# Side-chain replacements in a minibinder against a RelE/ParE family toxin

The starting design was a helical minibinder of 75 residues, modelled against a type II toxin-antitoxin system RelE/ParE family toxin from Bacteroidota. It settled into no reliable position on the toxin, so none of its residues could be assigned a contact. All structures and binding outcomes described here were computed, and none was measured.

Target sequence: MLYQVVWDIKAKESLRAIYLYIKEASPSAAIMVRKEILNLTASLQKMPERFSTETYLKGSNKEFRSVSLWSYKIIYRIHEQKVRILDIIHTKRNTALIEKLDF

Starting binder sequence: SEENEAEADREIQELFQEMERLARSGRPPTEEEKRRLRERMRRIKALGPGKIKDVLAMIRANGPEFAKLLLAAMQ

Folding the sequences together gives this model.
Amino acid sequence: MLYQVVWDIKAKESLRAIYLYIKEASPSAAIMVRKEILNLTASLQKMPERFSTETYLKGSNKEFRSVSLWSYKIIYRIHEQKVRILDIIHTKRNTALIEKLDF
Amino acid sequence: SEENEAEADREIQELFQEMERLARSGRPPTEEEKRRLRERMRRIKALGPGKIKDVLAMIRANGPEFAKLLLAAMQ
Repeated sequence: MLYQVVWDIKAKESLRAIYLYIKEASPSAAIMVRKEILNLTASLQKMPERFSTETYLKGSNKEFRSVSLWSYKIIYRIHEQKVRILDIIHTKRNTALIEKLDF
Repeated sequence: SEENEAEADREIQELFQEMERLARSGRPPTEEEKRRLRERMRRIKALGPGKIKDVLAMIRANGPEFAKLLLAAMQ
């Protein structure tokens, strides 16, 4: 059974913000991260219920779910034959430690 | 080369998957896990001079646990 994946405006804006933030440091990394997010969200066409509910967002709304990609959390909801991508949230970015990495 | 770039991108994807797994484990990485991270970083560097910049840009965009893991492995 395949679900139709649709994106809310908020989620589109979040993806663009993520892309632009990474692009400041590396255009190729931005393309890679965007591709991985798009691939993961597209995979929700199949068995979107396989990931955990997100009880912290709504106590009474058990339909909110999330899937993680690294430090990003993609928030979505299943309704009938649709998977609606609601937002992509990001944990705290680590700009202070990056200067200590030496390769 | 295009083959080296594709291989480097696969290595970067695997690096971040491994770091995500290690961060979720809730324990410090073992010496073997640290060694694997170091080896993967060497391969990425050898496959393309700009690929370390890509790794750092992705770490900058993620949480602090990935930077901590790499710092621990590289020391």

Each trial was built on and compared with the current lead, initially the starting design. Replacements always refer to the binder.

## R60F

The first trial exchanged Arg60, in helix 3, for phenylalanine. The variant ranked worse and was set aside. It still lacked a reliable pose, so no contact explained the cost of trading a charge for an aromatic ring.

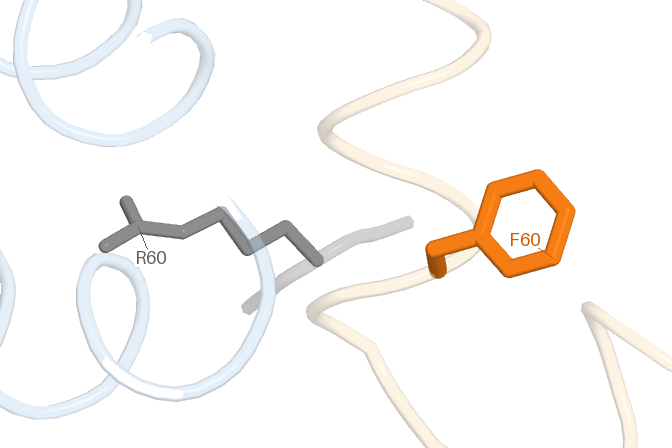
R60F, with the old binder laid onto the new pose and no target residue near enough to draw; close-ups show old side chains in gray, new ones in orange and target residues in blue. Dashes in these pictures mark polar contacts in a single prediction; the text follows the consensus of the predictions, so the two can differ.

## Q13T/R24Q/D54N

Gln13 and Arg24 in helix 1 and Asp54 in helix 3, none with an established contact, received neutral polar replacements. The ranking hardly moved, and the lead was kept. Removing these charges and shortening residue 13 left the binder's placement unresolved.

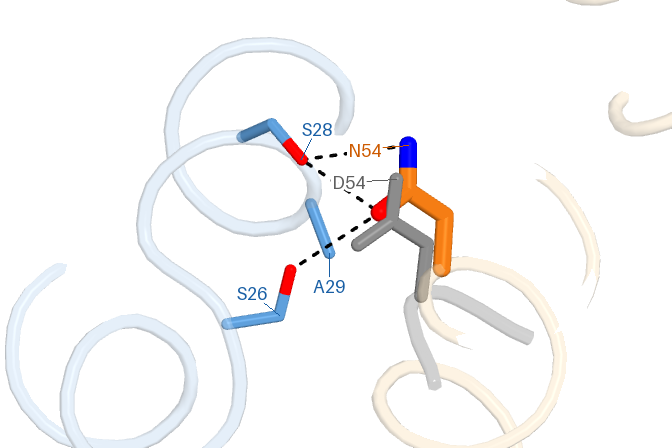
D54N beside target Ser26, Ser28 and Ala29.

## Q13N/F16D/R24E

This trial made helix 1 more acidic at Phe16 and Arg24 and shortened Gln13, all without known target partners. The result was inferior by the score and was dropped. No dependable pose emerged, and the loss could not be assigned to any single replacement.

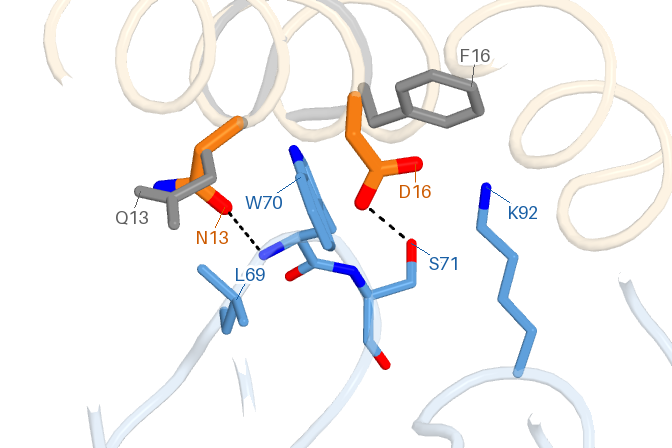
F16D and Q13N near target Leu69, Trp70, Ser71 and Lys92, with the old binder laid onto the new pose.

## E20F/K68F/L70V

Phenylalanines replaced Glu20 in helix 1 and Lys68 in helix 4, while nearby Leu70 became valine. None had a defined contact. The combination was predicted to bind worse and was discarded. Its placement remained uncertain, leaving no structural explanation.

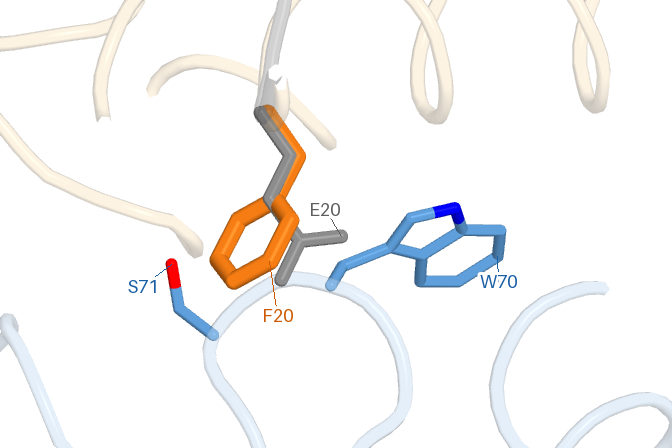
E20F near target Trp70 and Ser71, with the old binder laid onto the new pose.

## P64L

Pro64 in helix 4, also without an assigned partner, became leucine. This design ranked about level with the lead and was not adopted. A freer backbone and a larger hydrophobic side chain did not define a binding position.

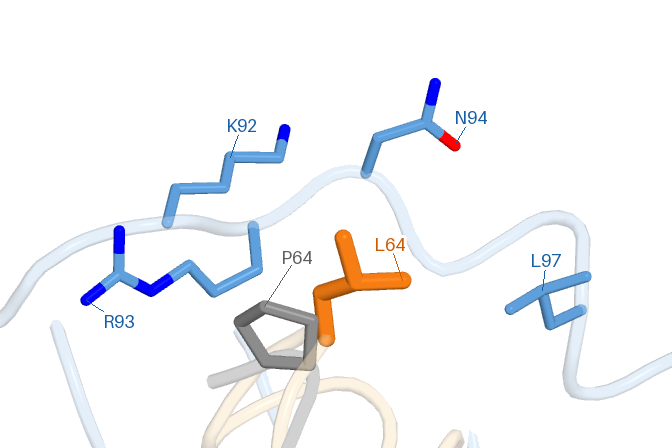
P64L near target Lys92, Arg93, Asn94 and Leu97.

## F16L

Leucine replaced Phe16 in helix 1, exchanging an aromatic side chain of unknown contacts for an aliphatic one. Predicted binding was essentially unchanged, and the pose stayed unresolved. The starting design remained the lead.

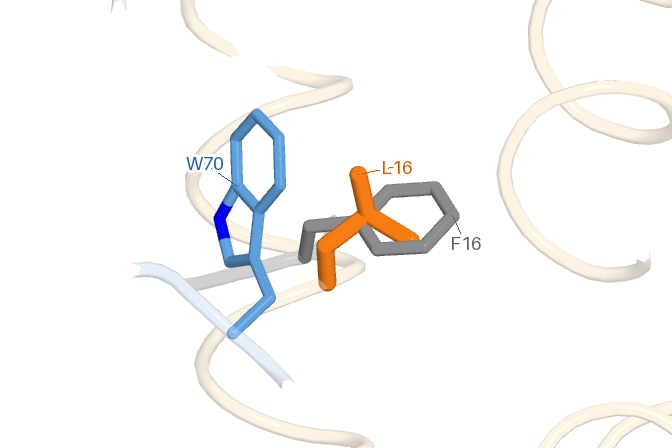
F16L beside target Trp70.

## Q17D

Gln17 in helix 1, with no established contact, became the shorter, negatively charged aspartate. The variant ranked far better and became the current lead. It had a credible pose, in which Asp17 formed a hydrogen bond to target Trp70. A carboxylate is a good acceptor for the indole NH of tryptophan, and this pairing may have fixed the binder's orientation. Helix 1 now lay against target Glu36 and Trp70, and helix 3 against the surface around Tyr21, Ala25 and Val33.

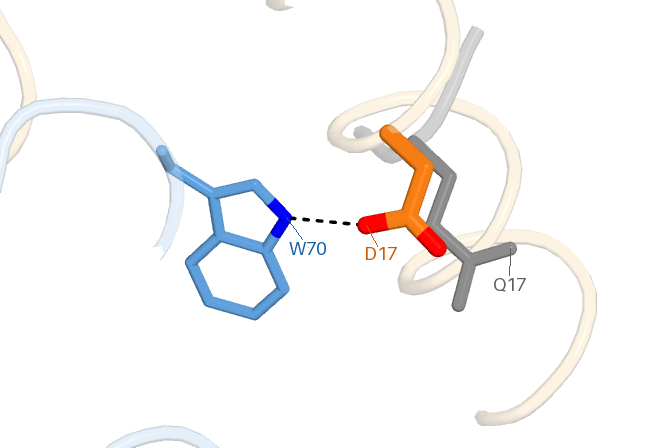
Q17D beside target Trp70.

## A57M/A67R/K68M

Ala57 in helix 3, which rested against target Ala25 and Ser26, became methionine. In helix 4, Ala67 became arginine and Lys68 methionine; neither had touched the target consistently. The design was far inferior by the score and was rejected. The defined pose disappeared. Methionine may have been too large for the close approach at position 57, although the helix 4 replacements could also have been responsible.

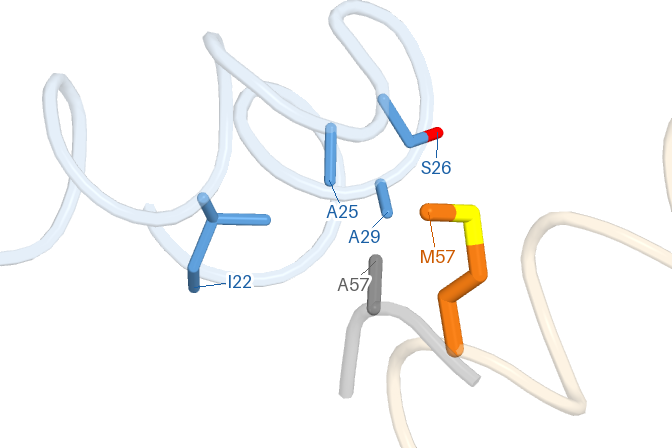
A57M near target Ile22, Ala25, Ser26 and Ala29.

## E20L

Glu20 in helix 1 lay against target Trp70 and hydrogen-bonded to its backbone. With leucine in its place, the binder ranked far worse, and the lead stood. The complex could no longer be placed reliably. Branched, nonpolar leucine may have fitted this site poorly, or this particular lead may have depended on the hydrogen bond.

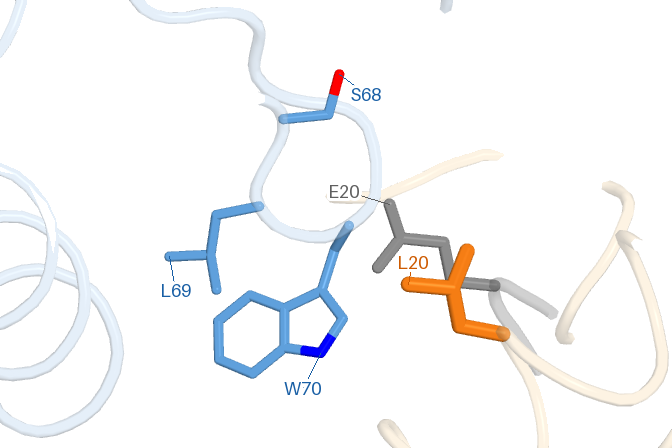
E20L near target Ser68, Leu69 and Trp70.

## Q13K

Lysine replaced Gln13 in helix 1, which had both touched and hydrogen-bonded to target Glu36. Predicted binding was far better, and this variant became the current lead. Lys13 stayed against Glu36, though without the hydrogen bond. No salt bridge was identified, but attraction between the opposite charges was a plausible source of the gain.

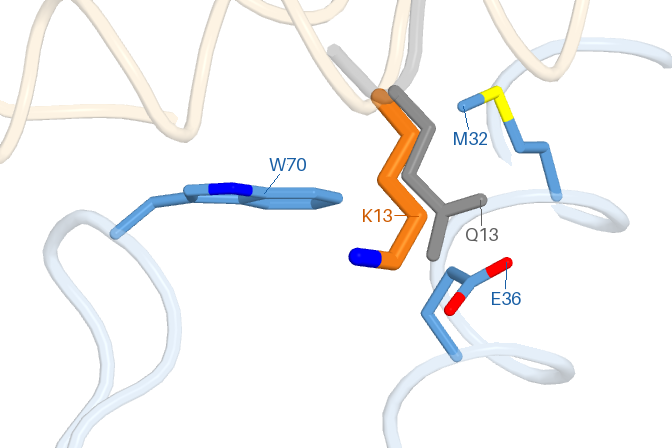
Q13K with target Met32, Glu36 and Trp70.

## F16M/A23I/M58I

In helix 1, Phe16, which lay on target Trp70, became methionine, and Ala23, which had no persistent contact, became isoleucine. In helix 3, isoleucine replaced Met58, a neighbour of target Met32, Val33 and Trp70. The combination ranked better, and all three replacements were carried forward.

Met16 kept the Trp70 contact, and Ile23 remained clear of the target. Ile58 retained Val33 and Trp70 but exchanged Met32 for Ala29. Binder Asp54 also came against target Ser28, and Asn62 against Trp70, while Arg60 lost its salt bridge to target Glu24. A closer fit of helix 3 might explain the gain, but this trial did not separate the replacements.

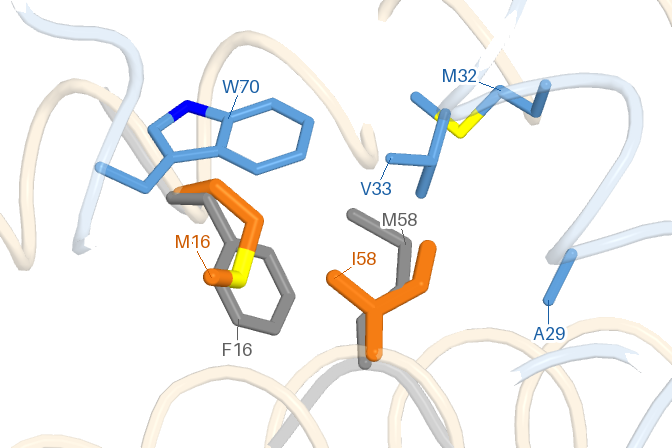
M58I and F16M with target Ala29, Met32, Val33 and Trp70.

## A61Q

Ala61 in helix 3 nestled against target Tyr21 and Ile22, and its backbone hydrogen-bonded to His90. Glutamine at this position proved inferior by the score and was not kept. Gln61 preserved those interactions and also reached target Ile18, Tyr72 and the body of His90. Binder Asn62 gained contact and a hydrogen bond with Tyr72, while Asp54 lost its packing against Ser28. Despite the wider contact, a larger polar group probably suited this partly hydrophobic site less well than a methyl.

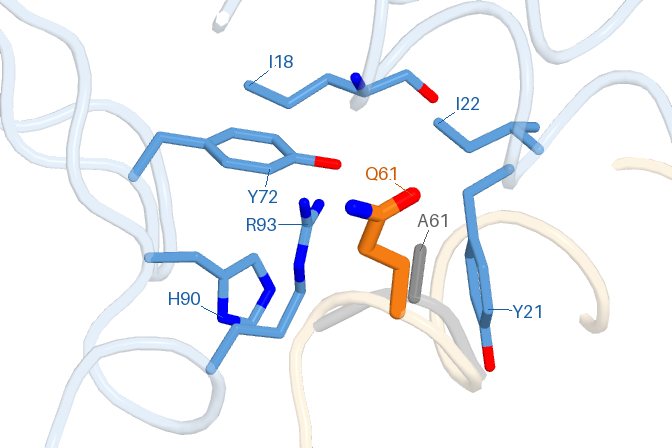
A61Q among target Ile18, Tyr21, Ile22, Tyr72, His90 and Arg93.

## E20D

Glu20, still lying on target Trp70 and bonded to its backbone, was shortened to aspartate. The two designs ranked about equally, so glutamate stayed. Asp20 touched Trp70 without the hydrogen bond, and binder Arg24 now bonded to that backbone, possibly compensating. Asp54 no longer packed against target Ser28.

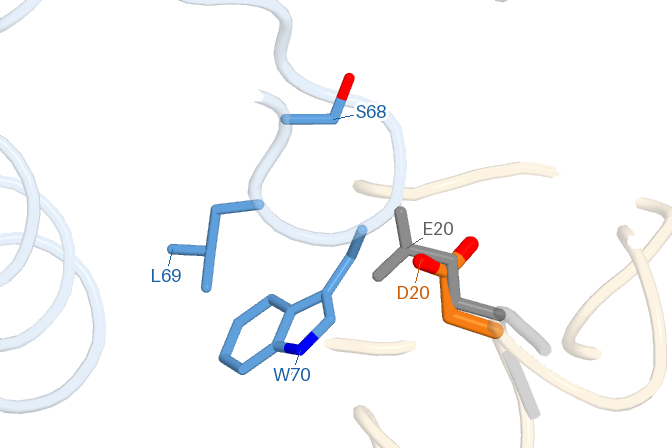
E20D near target Ser68, Leu69 and Trp70.

## E20M

Methionine was next tried in place of Glu20, whose partner was target Trp70. It made no appreciable difference to predicted binding, and the lead was retained. Met20 lay on Trp70 without a hydrogen bond; the binder also lost the Arg24 bond to target Ser68 and the Asp54 packing against Ser28. The glutamate's hydrogen bond therefore appeared dispensable in this lead. Leucine's earlier penalty might have reflected its shape or the different lead in which it was tested.

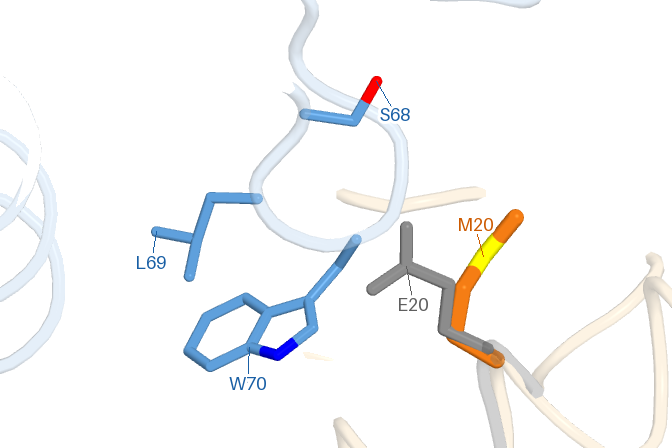
E20M near target Ser68, Leu69 and Trp70.

## R60K

Arg60 in helix 3 lay against target Tyr21 and formed a hydrogen bond to it. Its replacement by lysine left the ranking much the same and was not adopted. Lys60 contacted target Thr95 and Ile98 instead, suggesting that a long, flexible, basic side chain could find alternative partners here.

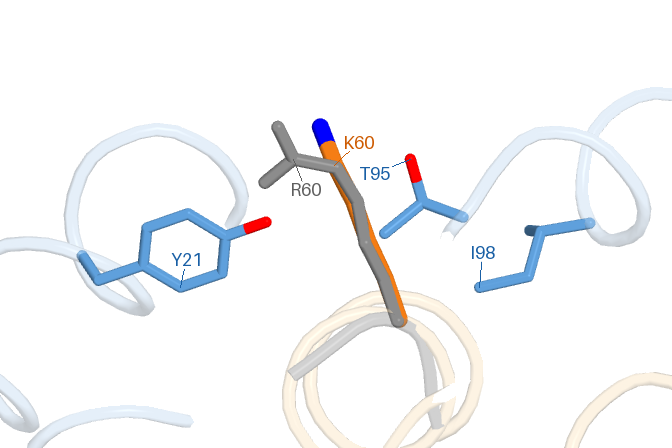
R60K with target Tyr21, Thr95 and Ile98, the old binder laid onto the new pose.

## I58V

Ile58, which touched target Ala29, Val33 and Trp70, was trimmed to valine. The variant was comparable by the score, and isoleucine remained. Val58 kept Val33 and Trp70 but lost Ala29. Binder Asp54 stopped packing against Ser28 and Ala29, while Lys13 reached Trp70. The smaller branched side chain apparently covered enough of the hydrophobic patch.

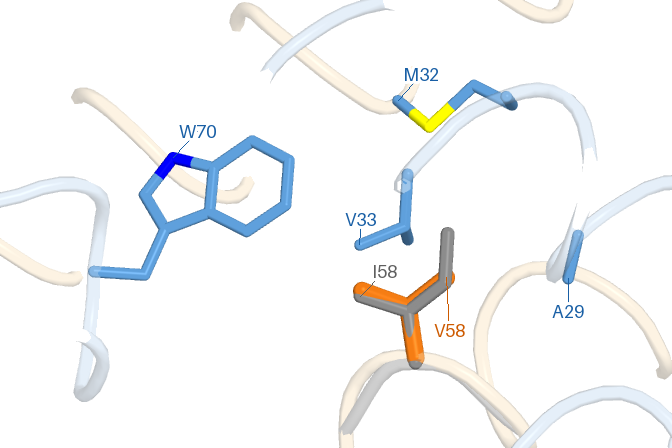
I58V with target Ala29, Met32, Val33 and Trp70.

## R60P

Proline replaced Arg60, the helix 3 partner of target Tyr21. This design was predicted to bind worse and was set aside. Pro60 touched target Thr95 and Ile98 and formed a backbone hydrogen bond with Asn94. Binder Leu56 and Leu70 also reached Ile98, and Asn62 reached Tyr72. Since lysine had given up Tyr21 without penalty, helix strain from proline or loss of the positive charge seemed likelier causes. The latter would also fit the earlier phenylalanine result.

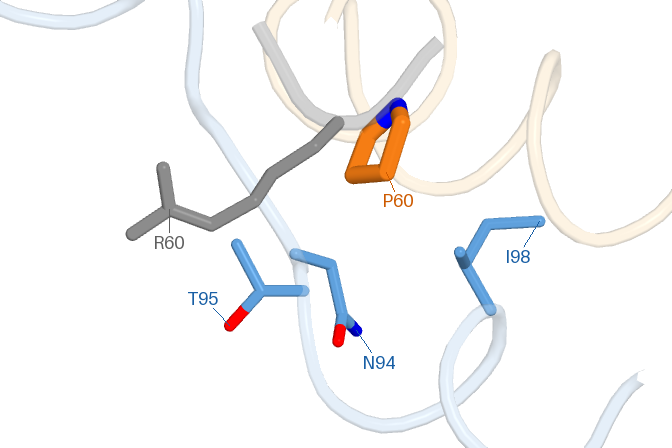
R60P near target Asn94, Thr95 and Ile98, with the old binder laid onto the new pose.

## M16F

Met16, lying on target Trp70, was returned to phenylalanine. The ranking was essentially unaltered, so methionine stayed. Phe16 likewise lay on Trp70. Binder Arg60 exchanged its hydrogen bond to Tyr21 for a salt bridge to Glu24, and the backbones of Ala61 and Gly63 bonded to target Tyr72 and Ser71, respectively. Asn62 lost its Trp70 contact and its backbone bond to Ser71. This neutral reversal suggested that the earlier joint gain owed more to A23I, M58I or both than to F16M.

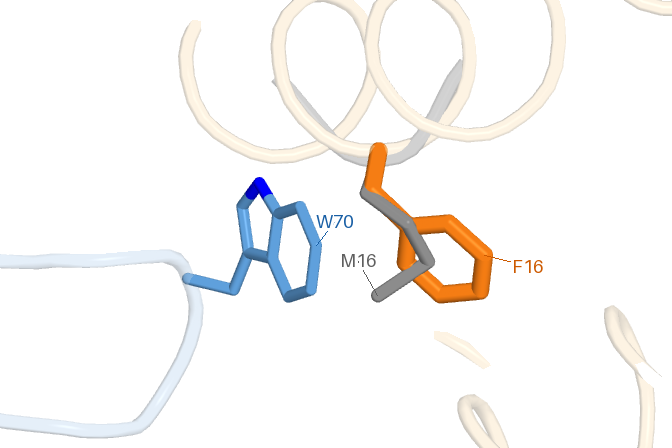
M16F beside target Trp70.

## The final design and the target's preferences

The best design carried Q13K/F16M/Q17D/A23I/M58I. It ranked far better than the start, and its interface was predicted with confidence.

Final binder sequence: SEENEAEADREIKELMDEMERLIRSGRPPTEEEKRRLRERMRRIKALGPGKIKDVLAIIRANGPEFAKLLLAAMQ

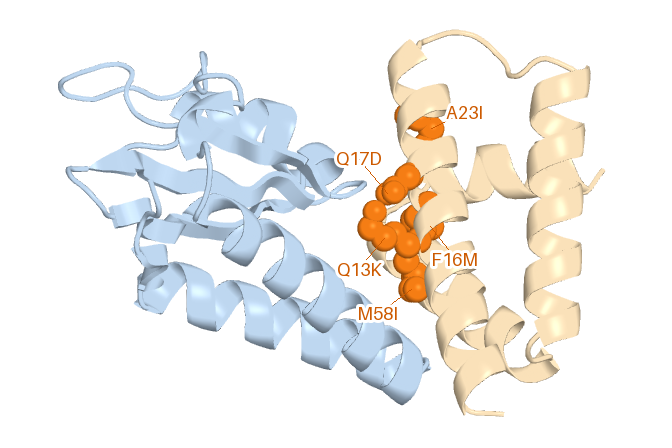
The whole final complex, with the target in pale blue, the binder in pale orange and side chains that differ from the start as orange spheres.

The predictions favored a binder built around the target's loop residue Trp70. Binder Met16, Glu20, Ile58, Asn62 and Phe66 lay against it, and Asp17 hydrogen-bonded to it. The clearest individual gains came from aspartate at position 17 and from lysine at position 13, facing target Glu36. Position 16 accepted methionine or phenylalanine, and position 58 isoleucine or valine. In the final background, position 20 accepted glutamate, aspartate or methionine.

Along the target's helical surface, the models favored a small side chain at binder position 61, against Tyr21 and Ile22, and possibly at 57, against Ala25. Arginine or lysine served at position 60. Binder Asp9 and Ile12 covered target Met32, while hydrogen bonds linked Arg24 to Ser68, Asp54 to Ser26 and Ser28, and Asn62 to Ser71 and His90; none of these binder residues was tested alone.

The predictions argued against glutamine at 61 and proline at 60 and, on evidence from earlier leads, against leucine at 20 and phenylalanine at 60. Added bulk at 57 was suspect but never isolated. Overall, they favored well-matched polar partners and compact hydrophobic packing over simply touching more of the target.